Engineer: The target is an LRRCT domain-containing protein from Neoptera.

Target sequence: MAYVGTQLTDNHIHNIEKDALHDLISLERLDLSHNALTAVQKRAFKGAPALRSLQLDNNQITCLDEGSVKGLTELEILTLNNNNITTLPRDMFAGMSRLRALRLSENPFACDCHLSWLARYLKNASRLAPYTRCHSPGQLKGQNVADLHEQEFKCSGK

Starting minibinder sequence: MKYTEEERKKVITHLKLAAALAQSPKHKKQFAKALKEVKSDNATDKQIEDAKKLLHKLMGINL

Predicted complex (target, then binder):
């Protein structure tokens, strides 16, 4: 089978320009783990809709734009573990019906009302992202997101 | 030429990706130059091999 992916680990990549991956329609695997990304902007992967595997683990990501992974309907593997992510856009993984591995561990997730959708999502796909734990608030620290009820995800002072 | 069209297409794809993601303007230029050469219908075996070496040396890509 033709090789249609690449490994770009340890390349000190700190930015992916909007539309940088245009004209990579056959790209199925992209490994950007162990770089220096701090954010993932909208349209970062537009132009590579055939991606089946996207590895972003072991970066410094704090923020992912709502449109950052939009249209990646063929994804089977997505890794975001070992970053600085506190929250994720609502329903970020909607449309990823082929997703079979989702790594979210080792992020300082703030389990407030903005992240309750993730608890609902992982209850329906509990094998998908094991070890996804809350870092805050204190009463939820260390708990597996998939084991929590949506009602426990409250916004500040509540 | 010793390389298949499939191998040339793989090199082209990786050069496009490297040029897009390299953080050094110098490295971006090197990849763009190699890309121009490899995209030519007259690409030589040496040009294909040099491109593979460049991808490995600057980005750790093994082809």
């Amino acid at each position: 089978m033709a090789y249609v992916g690449t490994q770009l680990t340890d390349n000190h990549i700190h930015n992916i320009e909007k539309d940088a991956l245009h004209d990579l329609i056959s790209l199925e695997r992209l490994d950007l783990s162990h770089n220096a990304l701090t954010a993932v902007q909208k349209r970062a992967f537009k132009g590579a809709p055939a991606l089946r595997s996207l590895q972003l683990d072991n970066n410094q990501i704090t923020c992912l734009d709502e449109g950052s992974v939009k249209g990646l309907t063929e994804l089977e593997i997505l890794t975001l573990n070992n970053n600085n992510i506190t929250t994720l856009p609502r329903d970020m993984f909607a449309g990823m019906s082929r997703l079979r591995a989702l790594r979210l561990s080792e992020n300082p997730f703030a389990c407030d009302c903005h992240l309750s959708w993730l608890a609902r999502y992982l209850k329906n796909a509990s094998r998908l992202a094991p070890y996804t734990r809350c870092h805050s608030p204190g009463q939820l620290k260390g708990q597996n997101v998939a084991d929590l009820h949506e009602q426990e995800f409250k916004c500040s002072g509540k | 030429m010793k390389y298949t069209e499939e191998e040339r297409k793989k090199v082209i794809t990786h050069l496009k990706l490297a040029a897009a993601l390299a953080q050094s303007p110098k490295h971006k230029k090197q990849f763009a130059k190699a890309l121009k050469e490899v995209k030519s219908d007259n690409a030589t075996d040496k040009q294909i091999e040099d491109a593979k070496k460049l991808l490995h040396k600057l980005m750790g890509i093994n082809l």

Analyst: All structures and binding effects discussed here are computed predictions, not measurements.

Engineer: The first round puts asparagine in place of Leu17, in the binder's first helix. What happens?

Analyst: Predicted affinity falls sharply. Leucine rests against the target's Thr6, Leu8, Leu24 and Leu30, while the variant has no reliable placement. A polar amide probably suits this greasy patch poorly. The starting design remains the template, the one we build on.

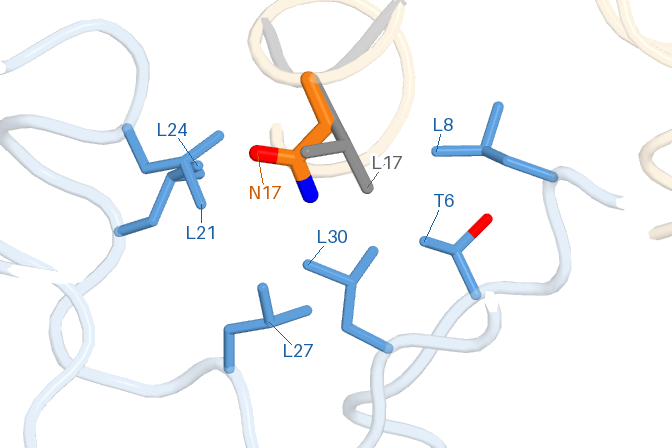
Asparagine (orange) in place of Leu17 (gray), overlaid on the earlier pose, with target Thr6, Leu8, Leu24 and Leu30 among the blue residues. Throughout, dashed lines are the polar contacts of just the one model drawn; only those that persist from model to model count as bonds in the text.

Engineer: What about glutamate in place of Ala20, one turn along the helix?

Analyst: That ranks lower and is dropped. The binder's alanine touches the target's own Ala20, and with glutamate the binding mode becomes uncertain. A long, charged side chain may be hard to accommodate at this close nonpolar contact.

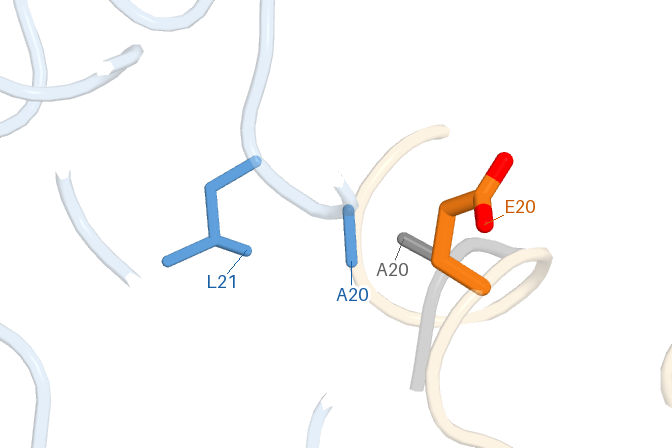
Glutamate in place of binder Ala20, near target Ala20 and Leu21.

Engineer: And phenylalanine in place of both Leu21 in the first helix and Met59 in the third?

Analyst: The pair is predicted to be neutral, so the template stays. Binder Leu21 meets target Ile16 and Leu21, and the ring also reaches Leu8, Ile13, Leu30 and Leu32. Phe59 keeps methionine's contacts with target Leu8 and Asn11. Elsewhere, binder Lys28 gains a salt bridge to target Glu17, while binder Leu17 and Ile61 lose target Leu8. Gains and losses may cancel.

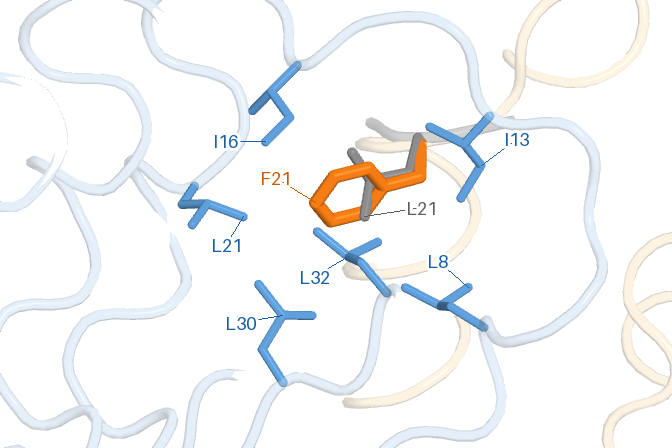
Phenylalanine in place of binder Leu21, with target Leu8, Ile13, Ile16, Leu21, Leu30 and Leu32.

Engineer: How does lysine in place of Gly60 fare, in the loop after the third helix?

Analyst: Predicted affinity rises. Glycine has no lasting contact with the target, whereas lysine hydrogen-bonds to the backbone of target Asp10. Its positive charge may also suit that acidic neighbor. Lys60 joins the template.

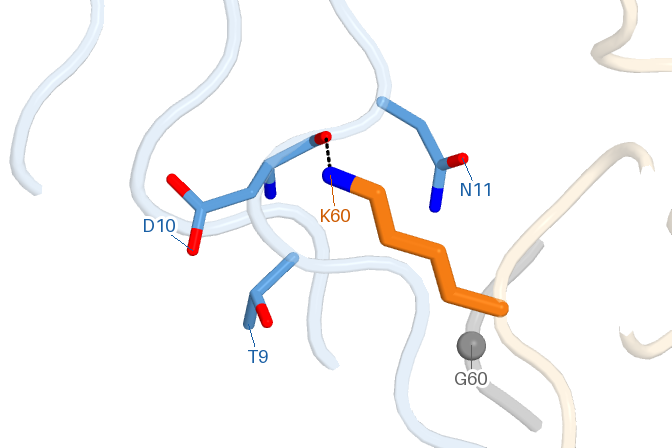
Lysine in place of Gly60, beside target Thr9, Asp10 and Asn11.

Engineer: What does tyrosine in place of Leu17 do?

Analyst: The calculation strongly disfavors it, so leucine stays. In this template leucine lies against target Thr6, Leu24 and Leu30, but tyrosine yields no convincing complex. Its ring may be too bulky there, or its hydroxyl too polar.

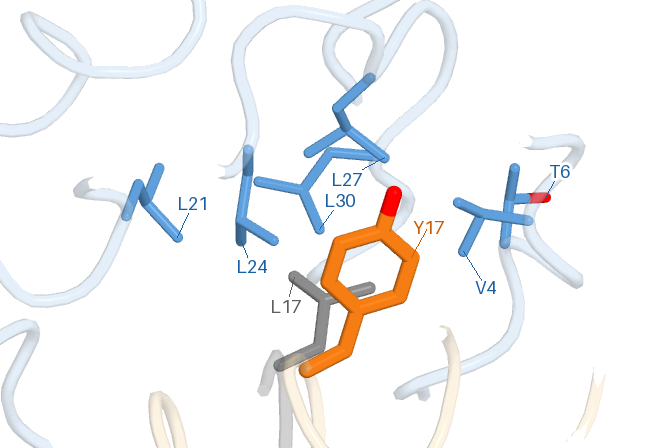
Tyrosine in place of Leu17, with target Thr6, Leu24, Leu27 and Leu30.

Engineer: And glutamate in place of Asp50, in the third helix?

Analyst: It ranks about the same and is not kept. Neither residue steadily contacts the target, and the charge is conserved, so the interface presumably feels little difference.

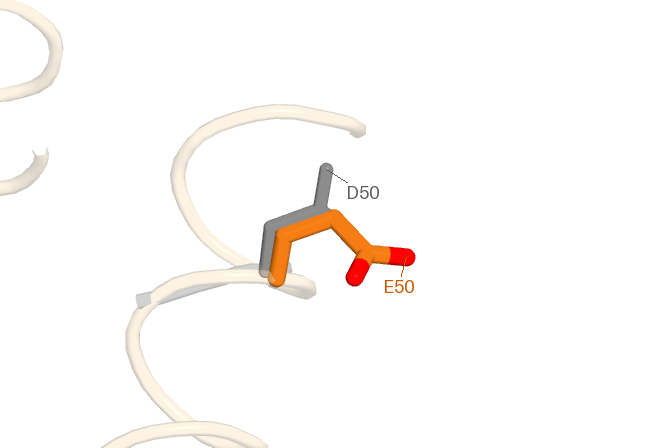
Glutamate in place of Asp50, with no target residue close enough to draw.

Engineer: Suppose the first helix gets isoleucine in place of Thr13 and asparagine in place of His14.

Analyst: Together they rank higher, and both enter the template. Thr13 only grazes target Leu24, while isoleucine settles against target Val4. Asn14 preserves histidine's hydrogen bond and packing with target Thr6. Added nonpolar contact or a more compact hydrogen-bonding partner could help, but neither mutation can be credited alone.

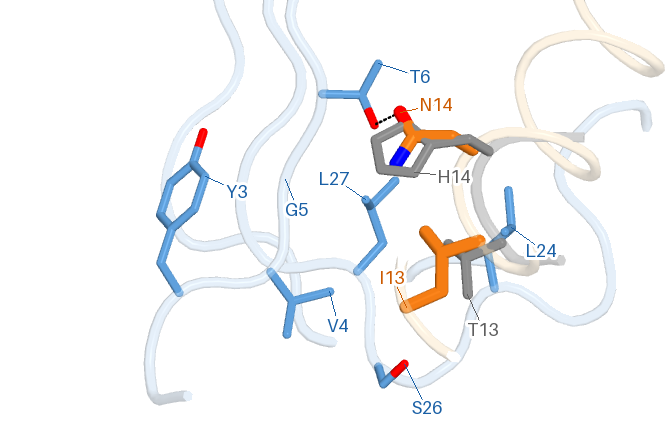
Isoleucine in place of Thr13 and asparagine in place of binder His14, with target Val4, Thr6 and Leu24.

Engineer: What happens with glycine back in place of Lys60?

Analyst: Predicted affinity is lower. The hydrogen bond to the backbone of target Asp10 disappears and nothing replaces it, which supports the idea that this link is useful. Lysine stays.

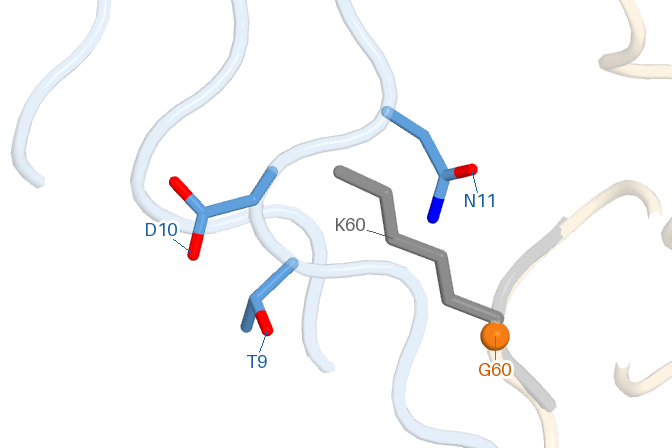
Glycine in place of Lys60, beside target Thr9, Asp10 and Asn11.

Engineer: How about alanine in place of Leu17?

Analyst: It is predicted to be beneficial and is carried forward. Leucine touches target Thr6, Leu24, Leu27 and Leu30, and alanine retains only Thr6. Meanwhile, binder Leu21 gains target Leu8, and binder Ile61 loses target Thr6. The contacts alone don't explain the gain. Perhaps a small nonpolar residue lets the helix settle better, without asparagine's polarity or tyrosine's bulk.

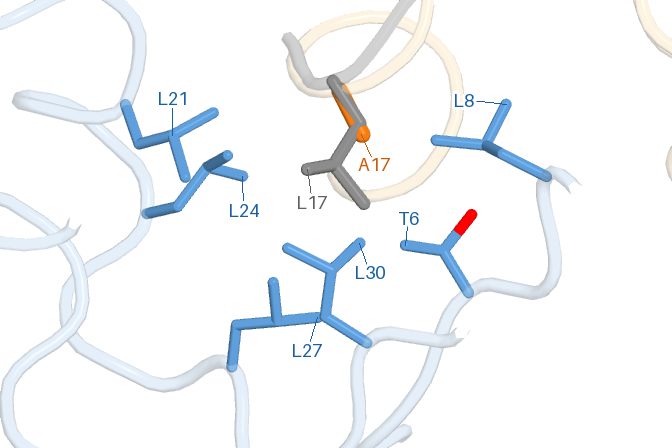
Alanine in place of Leu17, with target Thr6, Leu8, Leu24, Leu27 and Leu30.

Engineer: And valine in place of the binder's Ile13?

Analyst: Predicted affinity is essentially unchanged, so isoleucine remains. In the current template it only brushes target Leu24, Ser26 and Leu27, while valine leans on target Val4. These similar branched side chains seem interchangeable here.

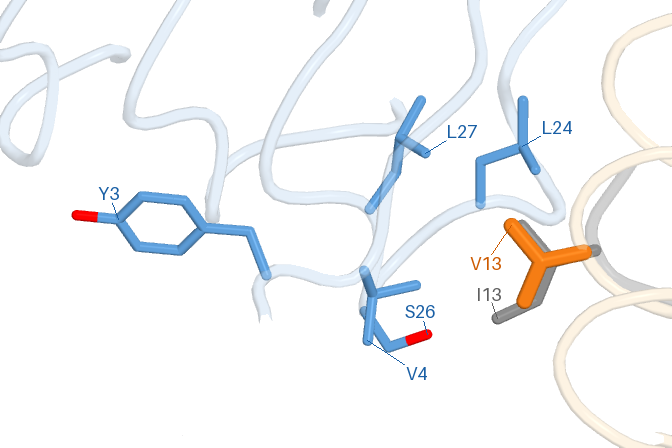
Valine in place of binder Ile13, near target Val4, Leu24, Ser26 and Leu27.

Engineer: What comes of lysine in place of His56, in the third helix?

Analyst: This round is predicted to be neutral, and the template keeps histidine. Neither side chain holds a contact with the target, so the added charge apparently finds no partner.

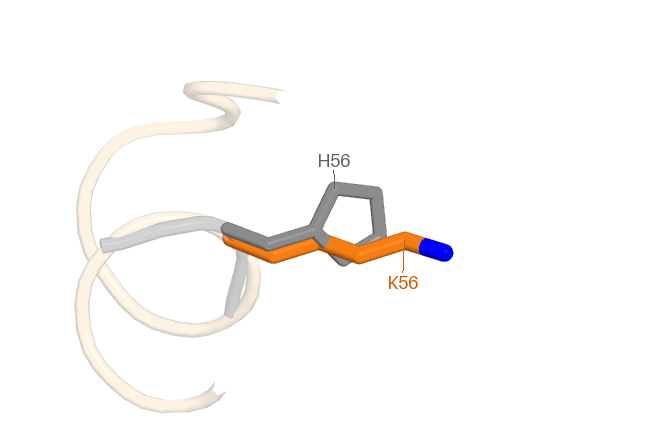
Lysine in place of His56, with no target residue near enough to show.

Engineer: In the same helix, what about glutamine in place of Met59?

Analyst: It ranks far lower and is discarded. Methionine nestles against target Leu8 and Asn11, and its backbone hydrogen-bonds to Asn11. The variant cannot be placed with confidence. Glutamine is similar in length but polar, and phenylalanine is tolerated in the earlier pair, so nonpolar character seems to be what matters.

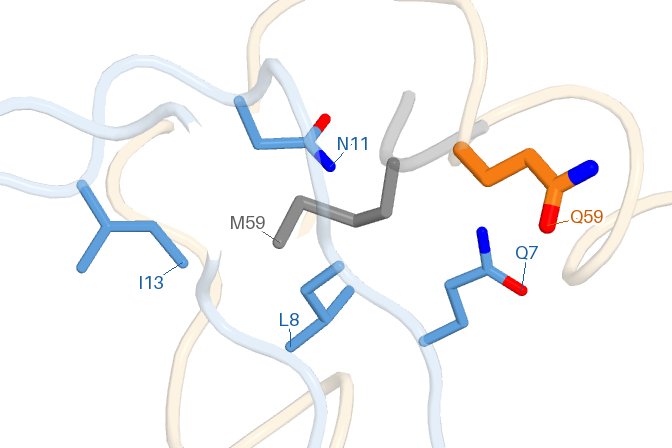
Glutamine in place of Met59, with target Gln7, Leu8, Asn11 and Ile13.

Engineer: What if the binder has glutamine in place of Ala20 and serine in place of Leu21?

Analyst: Predicted affinity falls steeply, and neither is kept. In the template, the alanine meets target Ala20 and the leucine meets target Leu8, Ile16 and Leu21. No dependable arrangement emerges for the variant. Making this helix face polar probably spoils its hydrophobic fit, though each mutation's share is unknown.

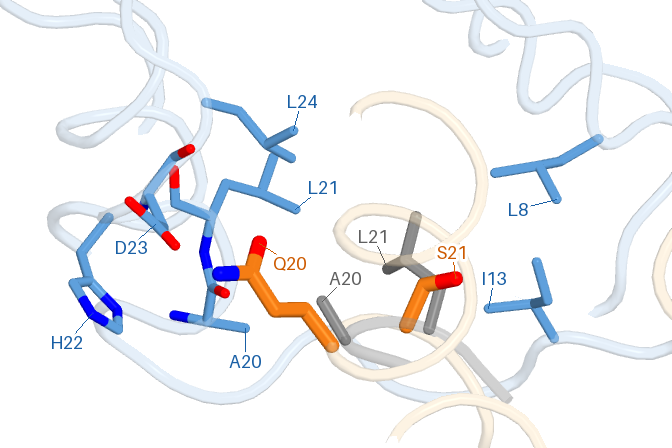
Glutamine and serine in place of binder Ala20 and Leu21, overlaid on the earlier pose, with target Leu8, Ile13, Ala20 and Leu21.

Engineer: How does tryptophan in place of the binder's Ile13 do?

Analyst: It is predicted to be strongly deleterious, so the template stands. Where isoleucine skims the surface, tryptophan presses on target Tyr3, Leu24 and Ser26, but binder Lys16 loses its packing and salt bridge with target Asp23. The large ring may nudge the helix away from that partner.

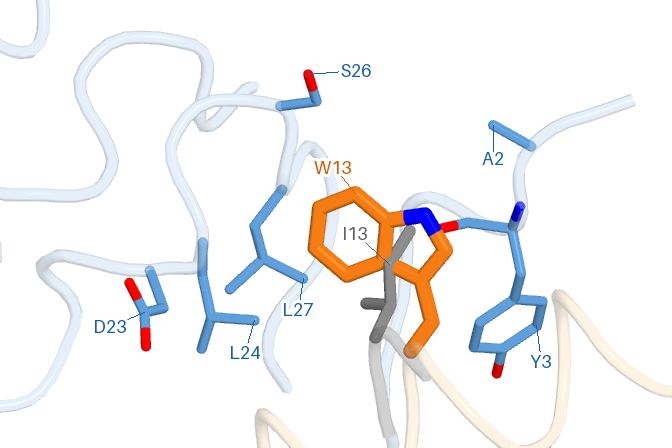
Tryptophan in place of binder Ile13, with target Tyr3, Asp23, Leu24 and Ser26.

Engineer: And tyrosine in place of Glu6 with tryptophan in place of Ala20, both in the binder's first helix?

Analyst: The pair is heavily disfavored by the calculation and is left out. Glu6 has no steady partner in the template, while tyrosine reaches target Met1. Tryptophan still touches target Ala20, but binder Lys16 loses its packing against target Asp23. Crowding at position 20 would fit the other replacements there, although this round doesn't isolate it.

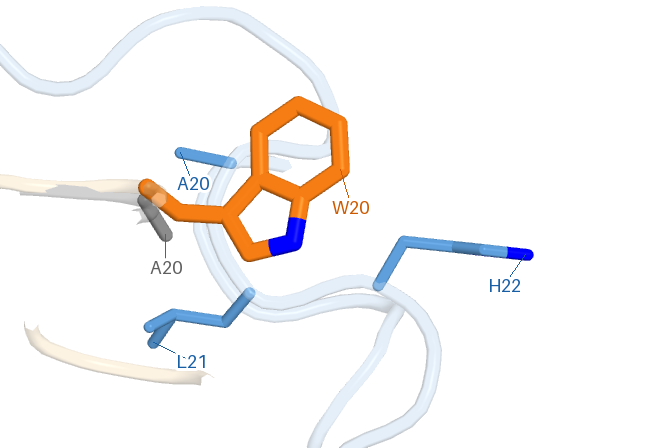
Tryptophan in place of binder Ala20, near target Ala20, Leu21 and His22.

Engineer: What about lysine in place of Gln23, in the loop after the first helix?

Analyst: Predicted affinity is much lower, so glutamine stays. It lies against target Ile13 and His14, hydrogen-bonding to the His14 side chain and the backbone of His14 and Asn15. Lysine merely grazes target Asn11 and His12. An amide can both donate and accept hydrogen bonds, whereas lysine only donates, which probably explains the loss.

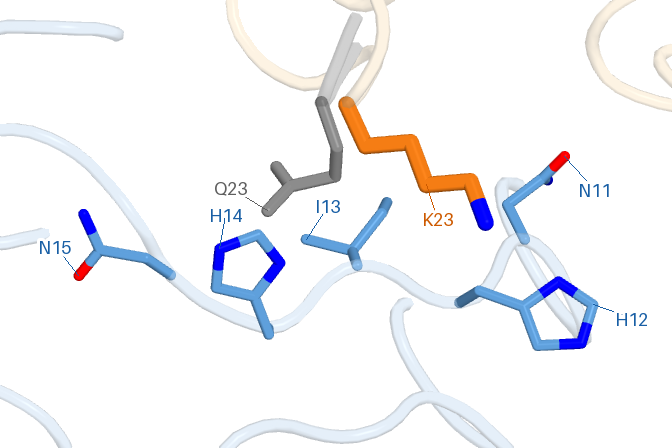
Lysine in place of Gln23, with target Asn11, His12, Ile13, His14 and Asn15.

Engineer: Which design comes out best overall?

Analyst: The one with isoleucine in place of Thr13, asparagine in place of His14, alanine in place of Leu17 and lysine in place of Gly60. It ranks far higher than the start, and its interface is predicted with confidence.

Final sequence: MKYTEEERKKVIINLKAAAALAQSPKHKKQFAKALKEVKSDNATDKQIEDAKKLLHKLMKINL

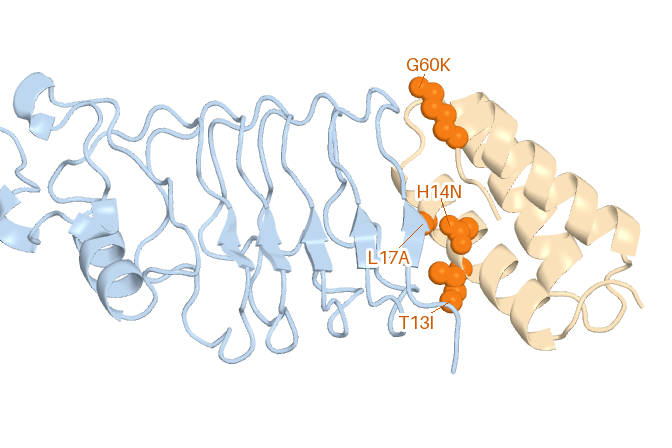
The whole final complex, with the target pale blue, the binder pale orange and side chains that differ from the start as orange spheres.

Engineer: So what does this target want from a binder?

Analyst: The predictions favor a compact nonpolar face, with binder Ala17 against target Thr6, binder Ala20 against target Ala20, and larger hydrophobic residues at binder positions 21, 59 and 61 around target Leu8. Polar links complete the modelled interface, from binder to target: Asn14 to Thr6, Lys16 to Asp23, Gln23 to His14 and Asn15, and Lys60 to Asp10, which in the final design includes a salt bridge. Isoleucine or valine suits binder position 13.

They argue against polar replacements at binder positions 17, 20 and 59, and possibly 21, and against large rings at 13 and 17, and probably 20. They also disfavor giving up Gln23 or Lys60. Here, a side chain's size and polarity appear to matter more than how much of the target it touches.